# Side-chain replacements in a nanobody against an FCD domain-containing protein

The target is an FCD domain-containing protein from Lactobacillus crispatus, possibly represented here by a single domain.

Target sequence: MTLAELKDNYDLRSLLESYALEKNFPNLDPQLANDYGIKFQEILAKHDWQAYLKLDELFHVFLTENTGNPTLQRTIDLLRTQTNRMRYAIVDNDRCMKSSVQEIMDIISAVEKKDILLASNALKKHIKNVYDWEQQFLQK

Starting nanobody (VHH) sequence: EVQLVESGGGLVQPGRSLTLSCAASGFTSSMDAMGWYRQAPGKQRELVAAINDPITYAADSVKGRFTISRDNAKNSIYLQMNSLRPEDTALYYCAAWDSMDLKIYWGQGTQVTVSS

The predicted pose of the binder on its target:
Amino acid sequence: MTLAELKDNYDLRSLLESYALEKNFPNLDPQLANDYGIKFQEILAKHDWQAYLKLDELFHVFLTENTGNPTLQRTIDLLRTQTNRMRYAIVDNDRCMKSSVQEIMDIISAVEKKDILLASNALKKHIKNVYDWEQQFLQK
Amino acid sequence: EVQLVESGGGLVQPGRSLTLSCAASGFTSSMDAMGWYRQAPGKQRELVAAINDPITYAADSVKGRFTISRDNAKNSIYLQMNSLRPEDTALYYCAAWDSMDLKIYWGQGTQVTVSS
Repeated sequence: MTLAELKDNYDLRSLLESYALEKNFPNLDPQLANDYGIKFQEILAKHDWQAYLKLDELFHVFLTENTGNPTLQRTIDLLRTQTNRMRYAIVDNDRCMKSSVQEIMDIISAVEKKDILLASNALKKHIKNVYDWEQQFLQK
Repeated sequence: EVQLVESGGGLVQPGRSLTLSCAASGFTSSMDAMGWYRQAPGKQRELVAAINDPITYAADSVKGRFTISRDNAKNSIYLQMNSLRPEDTALYYCAAWDSMDLKIYWGQGTQVTVSS
């Protein structure tokens, strides 16, 4: 995967995942979002990168799953799968995990406040920051 | 530079209507989400209504009474406020998210006072 292909993938992810989050927003249970936050903080404290990657996948599905548009979900899943190798290749994974968990907590906070605009923007910031971590690998 | 200019606030009697307007300038993105927030004295600022076409949102406390709309040609949003109540008294802020820089921009606010 080239740097240009990675950027194109993340541009589409940002657009499609934020749209899906906004469409799914009335279906989001703030208590479940809080439960994810507790699990992320426990995983961060254990420095468990593999557990983080698994929970991150489940959390992104939680945010976007109930849009009534299965084609949207399949497309998001395809885009995420295309970058899995890059995500597993991140060397400084402890620093990446610290940054990412904070971004995820910002998303969770916005869901708890029932603020769809804040939640959508927090998700876009998170996706951009993940791109920044992964592009560093390609620039070697 | 991004600027948001609100208008339409004022003093009105309960049960009456107001329309707030917000004109945005300086945005480089055509897909910016916009919304109305309000803050009453001693309370936290809360989202009242939001628009990111084709999605609209209204807070439960105003659903059925307040309607957000957008005129993309004028880069403006509106809040139609019907059946106003004293508890709707607040400073109303226009907000916009620029998708290019991921920043939120705020207007100065317009006061709505619902009183006899």

The site on the target is mostly helical. One stretch supplies Y19, E22, K23 and F25, and another supplies I116, L117, L118, N121, K124 and K125, with K114 and D115 in the adjoining loop. Residues are numbered sequentially along each chain, without an antibody numbering scheme.

All structures and changes in binding described here come from computation, not measurement. Each variant is made from, and compared with, the incumbent, meaning the best design so far. Replacements are always in the binder.

## 1. N52Q

Problem: What happens when N52Q lengthens an amide side chain in CDR2?

Solution: It is predicted to impair binding severely. N52 lies against target E22 and hydrogen-bonds to it, whereas the variant cannot be placed reliably on the target. The extra methylene may push the amide out of position.

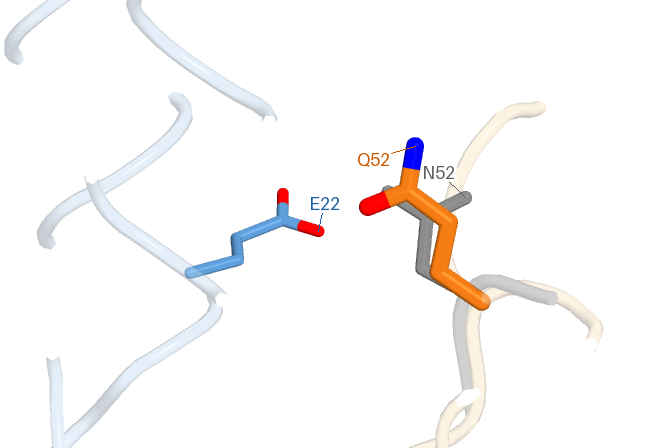
N52Q overlaid on the incumbent's pose beside target E22, with the old side chain gray, the new one orange and the target blue. Dashes in these pictures mark polar contacts in a single prediction; the text goes by what most predictions agree on, which may be fewer bonds.

## 2. L102A

Problem: How does L102A, which shortens a CDR3 side chain, fare?

Solution: It underperforms badly in silico. L102 rests against target K124 and K125, and with alanine no dependable binding arrangement emerges. Lysines have long hydrocarbon stems, which leucine can probably cover in a way a methyl group cannot.

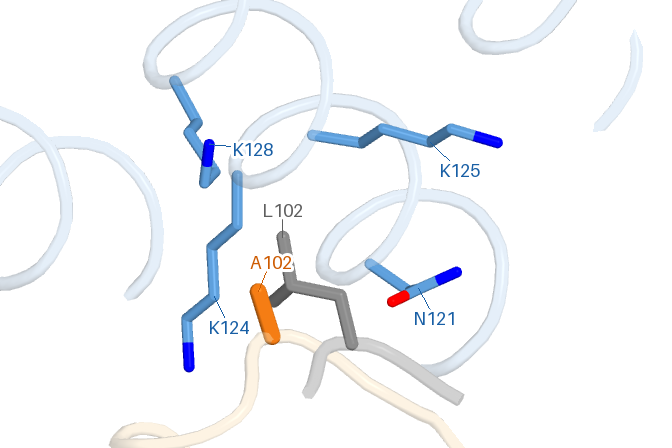
L102A with target N121, K124, K125 and K128.

## 3. M100E

Problem: What follows from placing a negative charge in CDR3 with M100E?

Solution: It is predicted to improve binding, and the variant becomes the incumbent. Neither side chain touches the target consistently. Elsewhere, binder I104 gains contact with target N121, while binder W97 loses target L118. A shift in the loop or longer-range attraction to the site's lysines is possible, but direct contacts do not explain the gain.

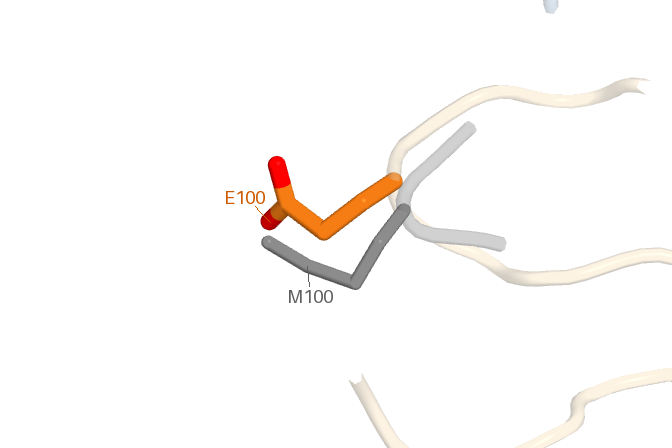
M100E, with no target residue near enough to draw.

## 4. I55Y/L102T

Problem: What is the effect of pairing I55Y in CDR2 with L102T in CDR3?

Solution: The pair is predicted to impair binding greatly. In the incumbent, I55 nestles against target Y19, E22 and K23, while L102 meets target K124 and K125 and makes a backbone hydrogen bond to N121. The variant has no trustworthy modelled position. Tyrosine may be too bulky or threonine too short, but their effects cannot be separated.

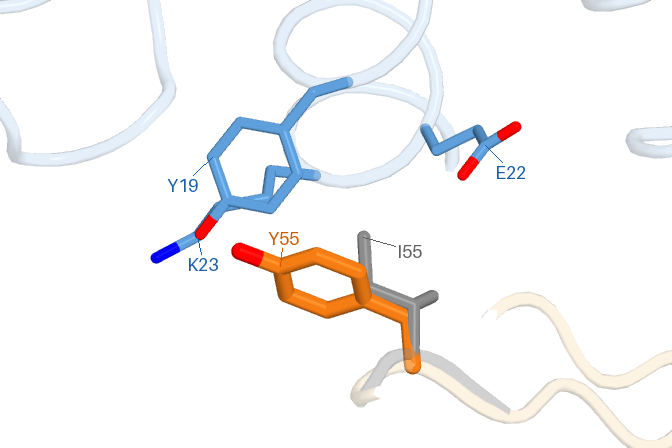
I55Y overlaid on the incumbent's pose, with target Y19, E22 and K23.

## 5. I55H

Problem: How does I55H compare with the incumbent?

Solution: It underperforms by a wide margin in silico. The isoleucine's fit against target Y19, E22 and K23 gives way to an uncertain complex. This patch seems to suit a branched aliphatic side chain better than a flat, polar ring.

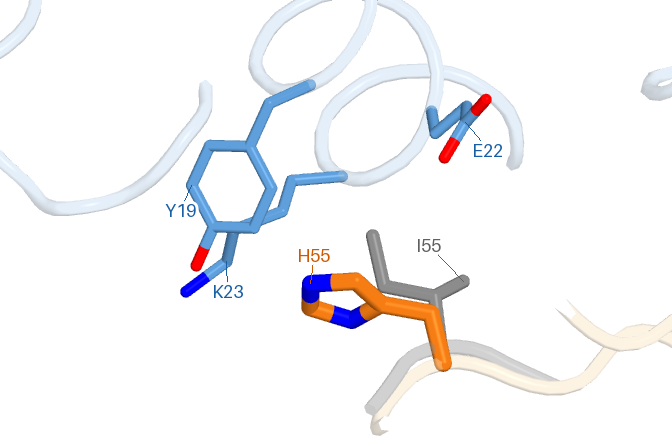
I55H overlaid on the incumbent's pose, with target Y19, E22 and K23.

## 6. W97Q

Problem: W97Q exchanges a large CDR3 aromatic for an amide. What results?

Solution: The variant outperforms in silico and takes over as incumbent. W97 lies against target L117, S120 and N121, of which glutamine keeps only N121. However, binder A33 and I104 now reach target L117, and binder Y57 reaches target F25. Removing the bulky indole may let the surrounding surface settle closer.

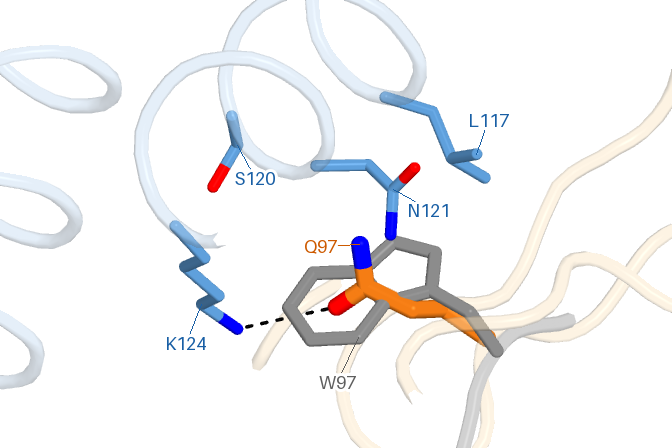
W97Q with target L117, S120, N121 and K124.

## 7. A58Y/Q97E

Problem: What do A58Y in CDR2 and Q97E in CDR3 do together?

Solution: They are predicted to improve binding, and both join M100E in the incumbent. E97 keeps glutamine's contact with target N121, adding a hydrogen bond to it and a salt bridge to target K124. Position 58 makes no lasting contact before or after. The new carboxylate is therefore the likelier cause, although this variant does not isolate it.

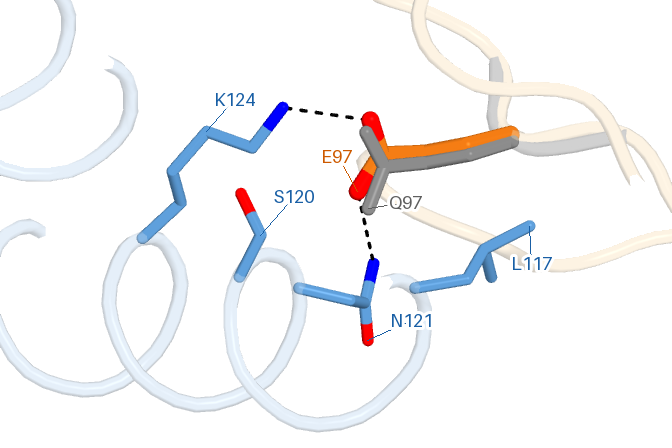
Q97E with target L117, S120, N121 and K124.

## 8. D32E/E97D

Problem: D32E/E97D lengthens an acid in CDR1 and shortens one in CDR3. How does the design respond?

Solution: Predicted binding is about the same, so the incumbent stays. Position 32 loses its salt bridge to target K124, but D97 keeps its own, retains the hydrogen bond to N121 and also touches L117. Binder L102 and I104 pick up target K128 and L118, respectively. Gains and losses may cancel, or each may matter little.

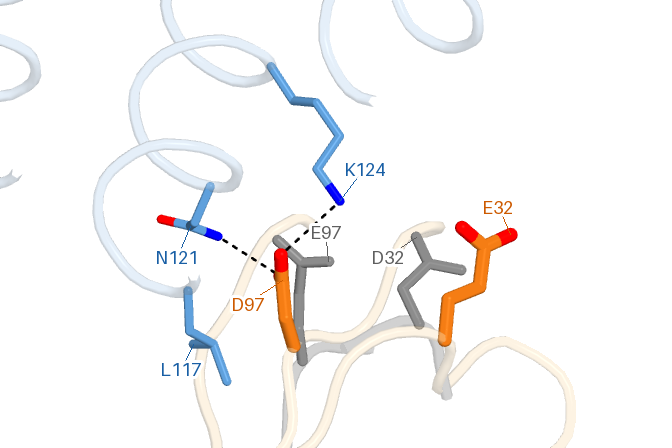
D32E/E97D with target L117, N121 and K124.

## 9. D32N

Problem: What happens when D32N removes a charge from CDR1?

Solution: The variant is level with the incumbent in silico and is not kept. The salt bridge to target K124 fades to a glancing contact. That bridge appears dispensable, perhaps because binder E97 already pairs with the same lysine.

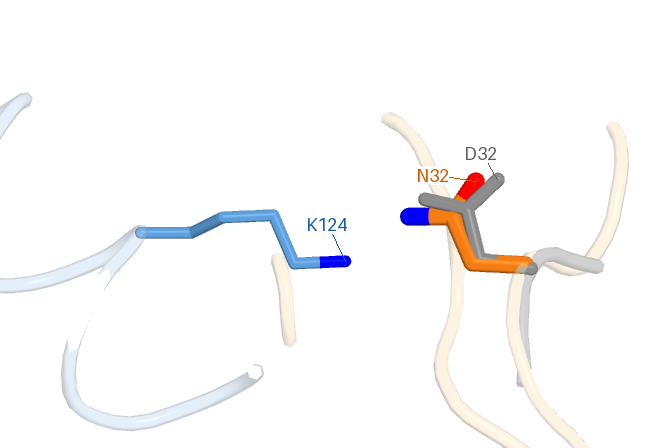
D32N with target K124.

## 10. G35L

Problem: G35L gives a CDR1 glycine a hydrophobic side chain. What is the outcome?

Solution: It is predicted to impair binding sharply. G35 only grazes target L117, and with leucine no convincing complex forms in the model. There is probably no room for so large a group, either against the target or within the nanobody.

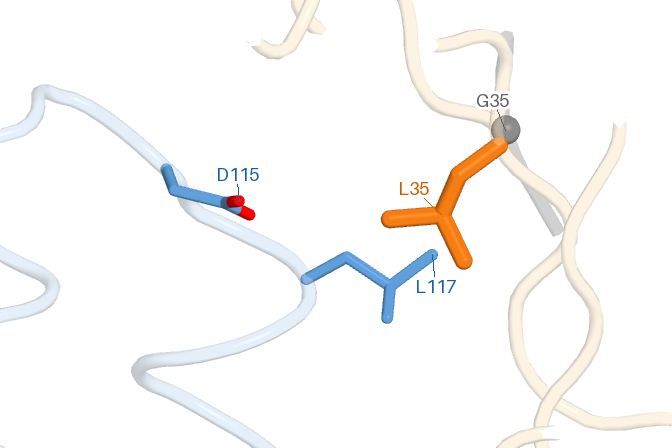
G35L overlaid on the incumbent's pose, with target D115 and L117.

## 11. G35I/L102S

Problem: How does the combination G35I/L102S perform?

Solution: It underperforms heavily in silico, and its placement on the target is unresolved. Isoleucine adds bulk near target L117, while serine removes the hydrocarbon that covers target K124 and K125. Either could suffice, judging from G35L and L102A.

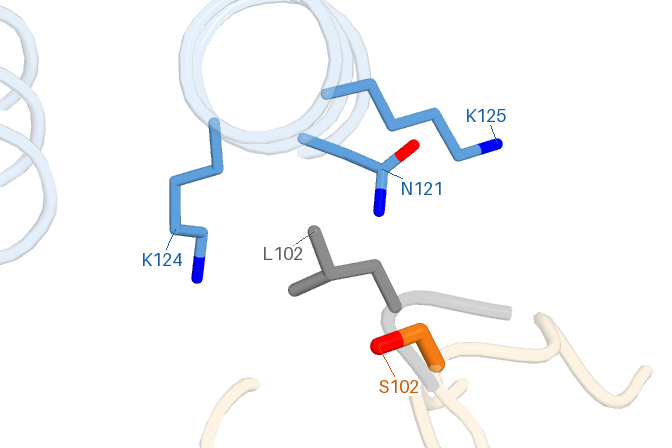
L102S overlaid on the incumbent's pose, with target N121, K124 and K125.

## 12. E97L

Problem: What does exchanging an acid for a hydrophobic residue through E97L do?

Solution: The replacement is predicted to impair binding. Leucine still touches target N121 but loses the hydrogen bond to it and the salt bridge to K124. A new contact between binder I104 and target L118 does not compensate, which suggests that the polar interactions of position 97 matter.

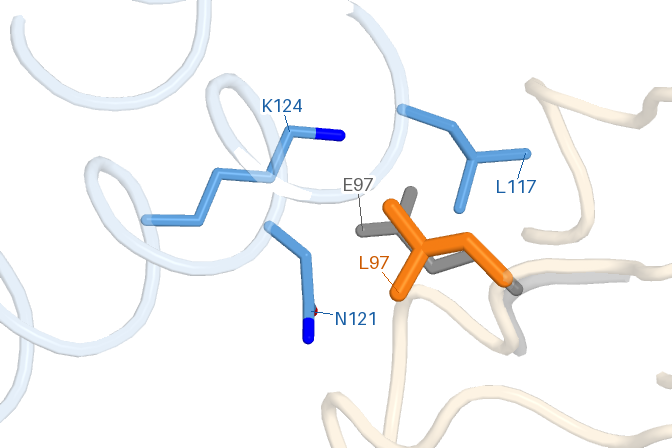
E97L with target L117, N121 and K124.

## 13. Y57H/E97F

Problem: Where does Y57H/E97F, changing CDR2 and CDR3, rank against the incumbent?

Solution: It underperforms in silico. H57 keeps tyrosine's contacts with target F25 and I116. F97 lies against target L117, L118 and N121 but lacks glutamate's hydrogen bond and salt bridge. Binder D32 also loses its bridge to target K124, and target L117 trades binder A33 and I104 for A50. Given E97L, phenylalanine is the likelier cause.

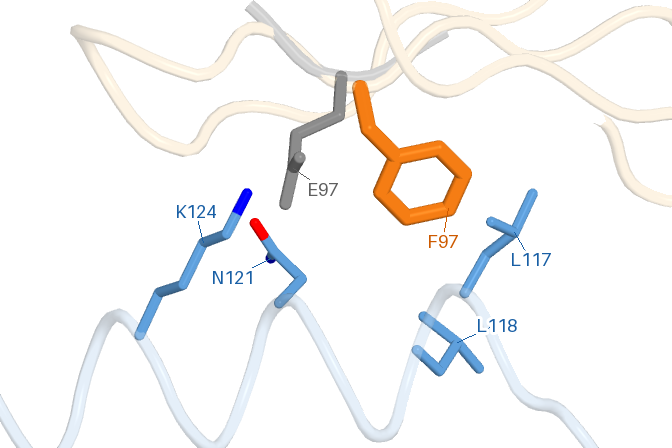
E97F with target L117, L118, N121 and K124.

## 14. A50K/L102Y

Problem: What comes of enlarging side chains in CDR2 and CDR3 with A50K/L102Y?

Solution: This is predicted to impair binding drastically. A50 just brushes target I116 and L102 fits beside target N121, K124 and K125, but the variant finds no credible docking position. Either larger residue could crowd the interface, and lysine also brings positive charge to a lysine-rich site.

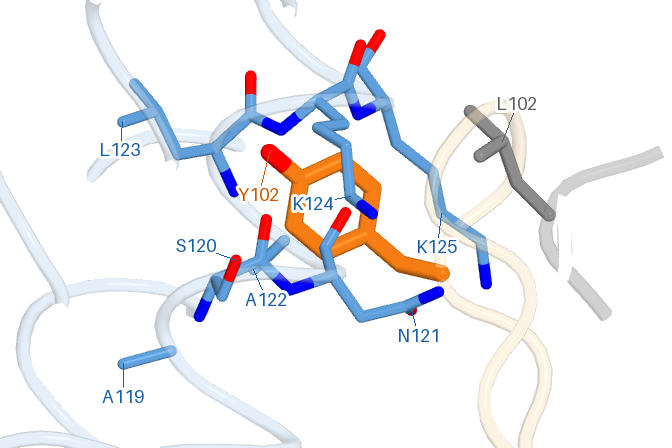
L102Y overlaid on the incumbent's pose, with target residues A119 through K125.

## 15. N52Q/Y57F

Problem: How do two conservative CDR2 replacements, N52Q/Y57F, fare together?

Solution: They underperform in silico. F57 preserves the contacts with target F25 and I116, whereas Q52 loses the hydrogen bond to target E22 and only skims E22, S120 and K124. That points to N52Q, in line with variant 1, though the contacts do not explain why the penalty is smaller here.

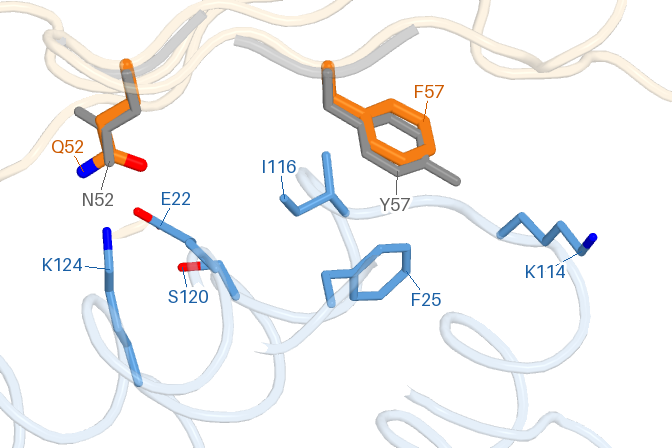
N52Q/Y57F with target E22, F25, K114, I116, S120 and K124.

## 16. M34V

Problem: What is the effect of M34V, which puts a shorter, branched residue in CDR1?

Solution: Predicted binding is essentially unchanged, and the incumbent stands. Both residues make only marginal contact with target L117, so this side chain probably contributes little to the interface.

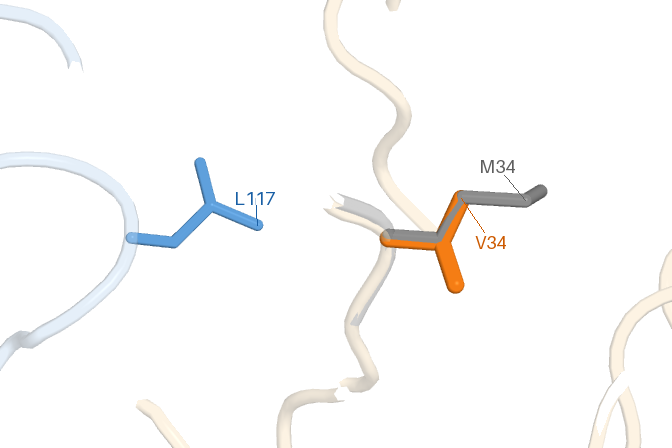
M34V with target L117.

## 17. Y57H

Problem: What does Y57H do on its own?

Solution: It roughly ties in silico and is not carried forward. Histidine sits against target F25 and I116 as tyrosine does, so a smaller ring seems adequate. This supports attributing the loss in variant 13 mainly to E97F.

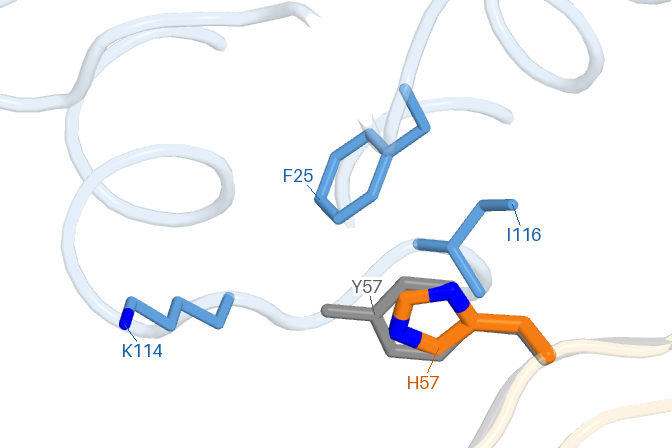
Y57H with target F25, K114 and I116.

## What the predictions favor

The best design is variant 7, which carries A58Y/W97E/M100E relative to the start and far outperforms it in silico.

Final sequence: EVQLVESGGGLVQPGRSLTLSCAASGFTSSMDAMGWYRQAPGKQRELVAAINDPITYYADSVKGRFTISRDNAKNSIYLQMNSLRPEDTALYYCAAEDSEDLKIYWGQGTQVTVSS

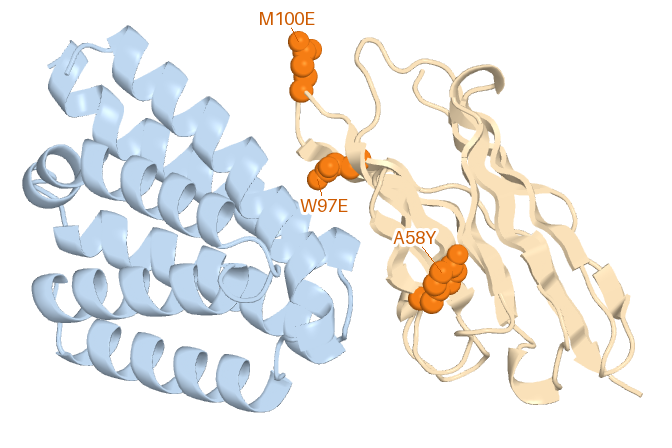
The whole final complex, with the target pale blue, the binder pale orange and the side chains of A58Y/W97E/M100E as orange spheres.

The predictions favor aliphatic side chains at two binder positions: I55 against target Y19, E22 and K23, and L102 against target K124 and K125. They also favor the short amide of N52 for hydrogen bonding to target E22, and an acid at position 97 to engage target N121 and K124. Tyrosine or histidine at 57 serves against target F25 and I116. Glutamate is preferred to methionine at 100 despite making no stable contact, while positions 32 and 34 tolerate the modest changes tried.

The modelled interface also includes binder Y37 and L47 on target D115, binder D60 paired with target K114, and binder A33 and I104 on target L117, although no variant tests these positions.

The predictions argue against bulk at 35, hydrophobic residues at 97, a longer amide at 52, a polar ring at 55 and a small side chain at 102. Lysine at 50 and tyrosine at 102 are disfavored as a pair, with their separate effects unknown.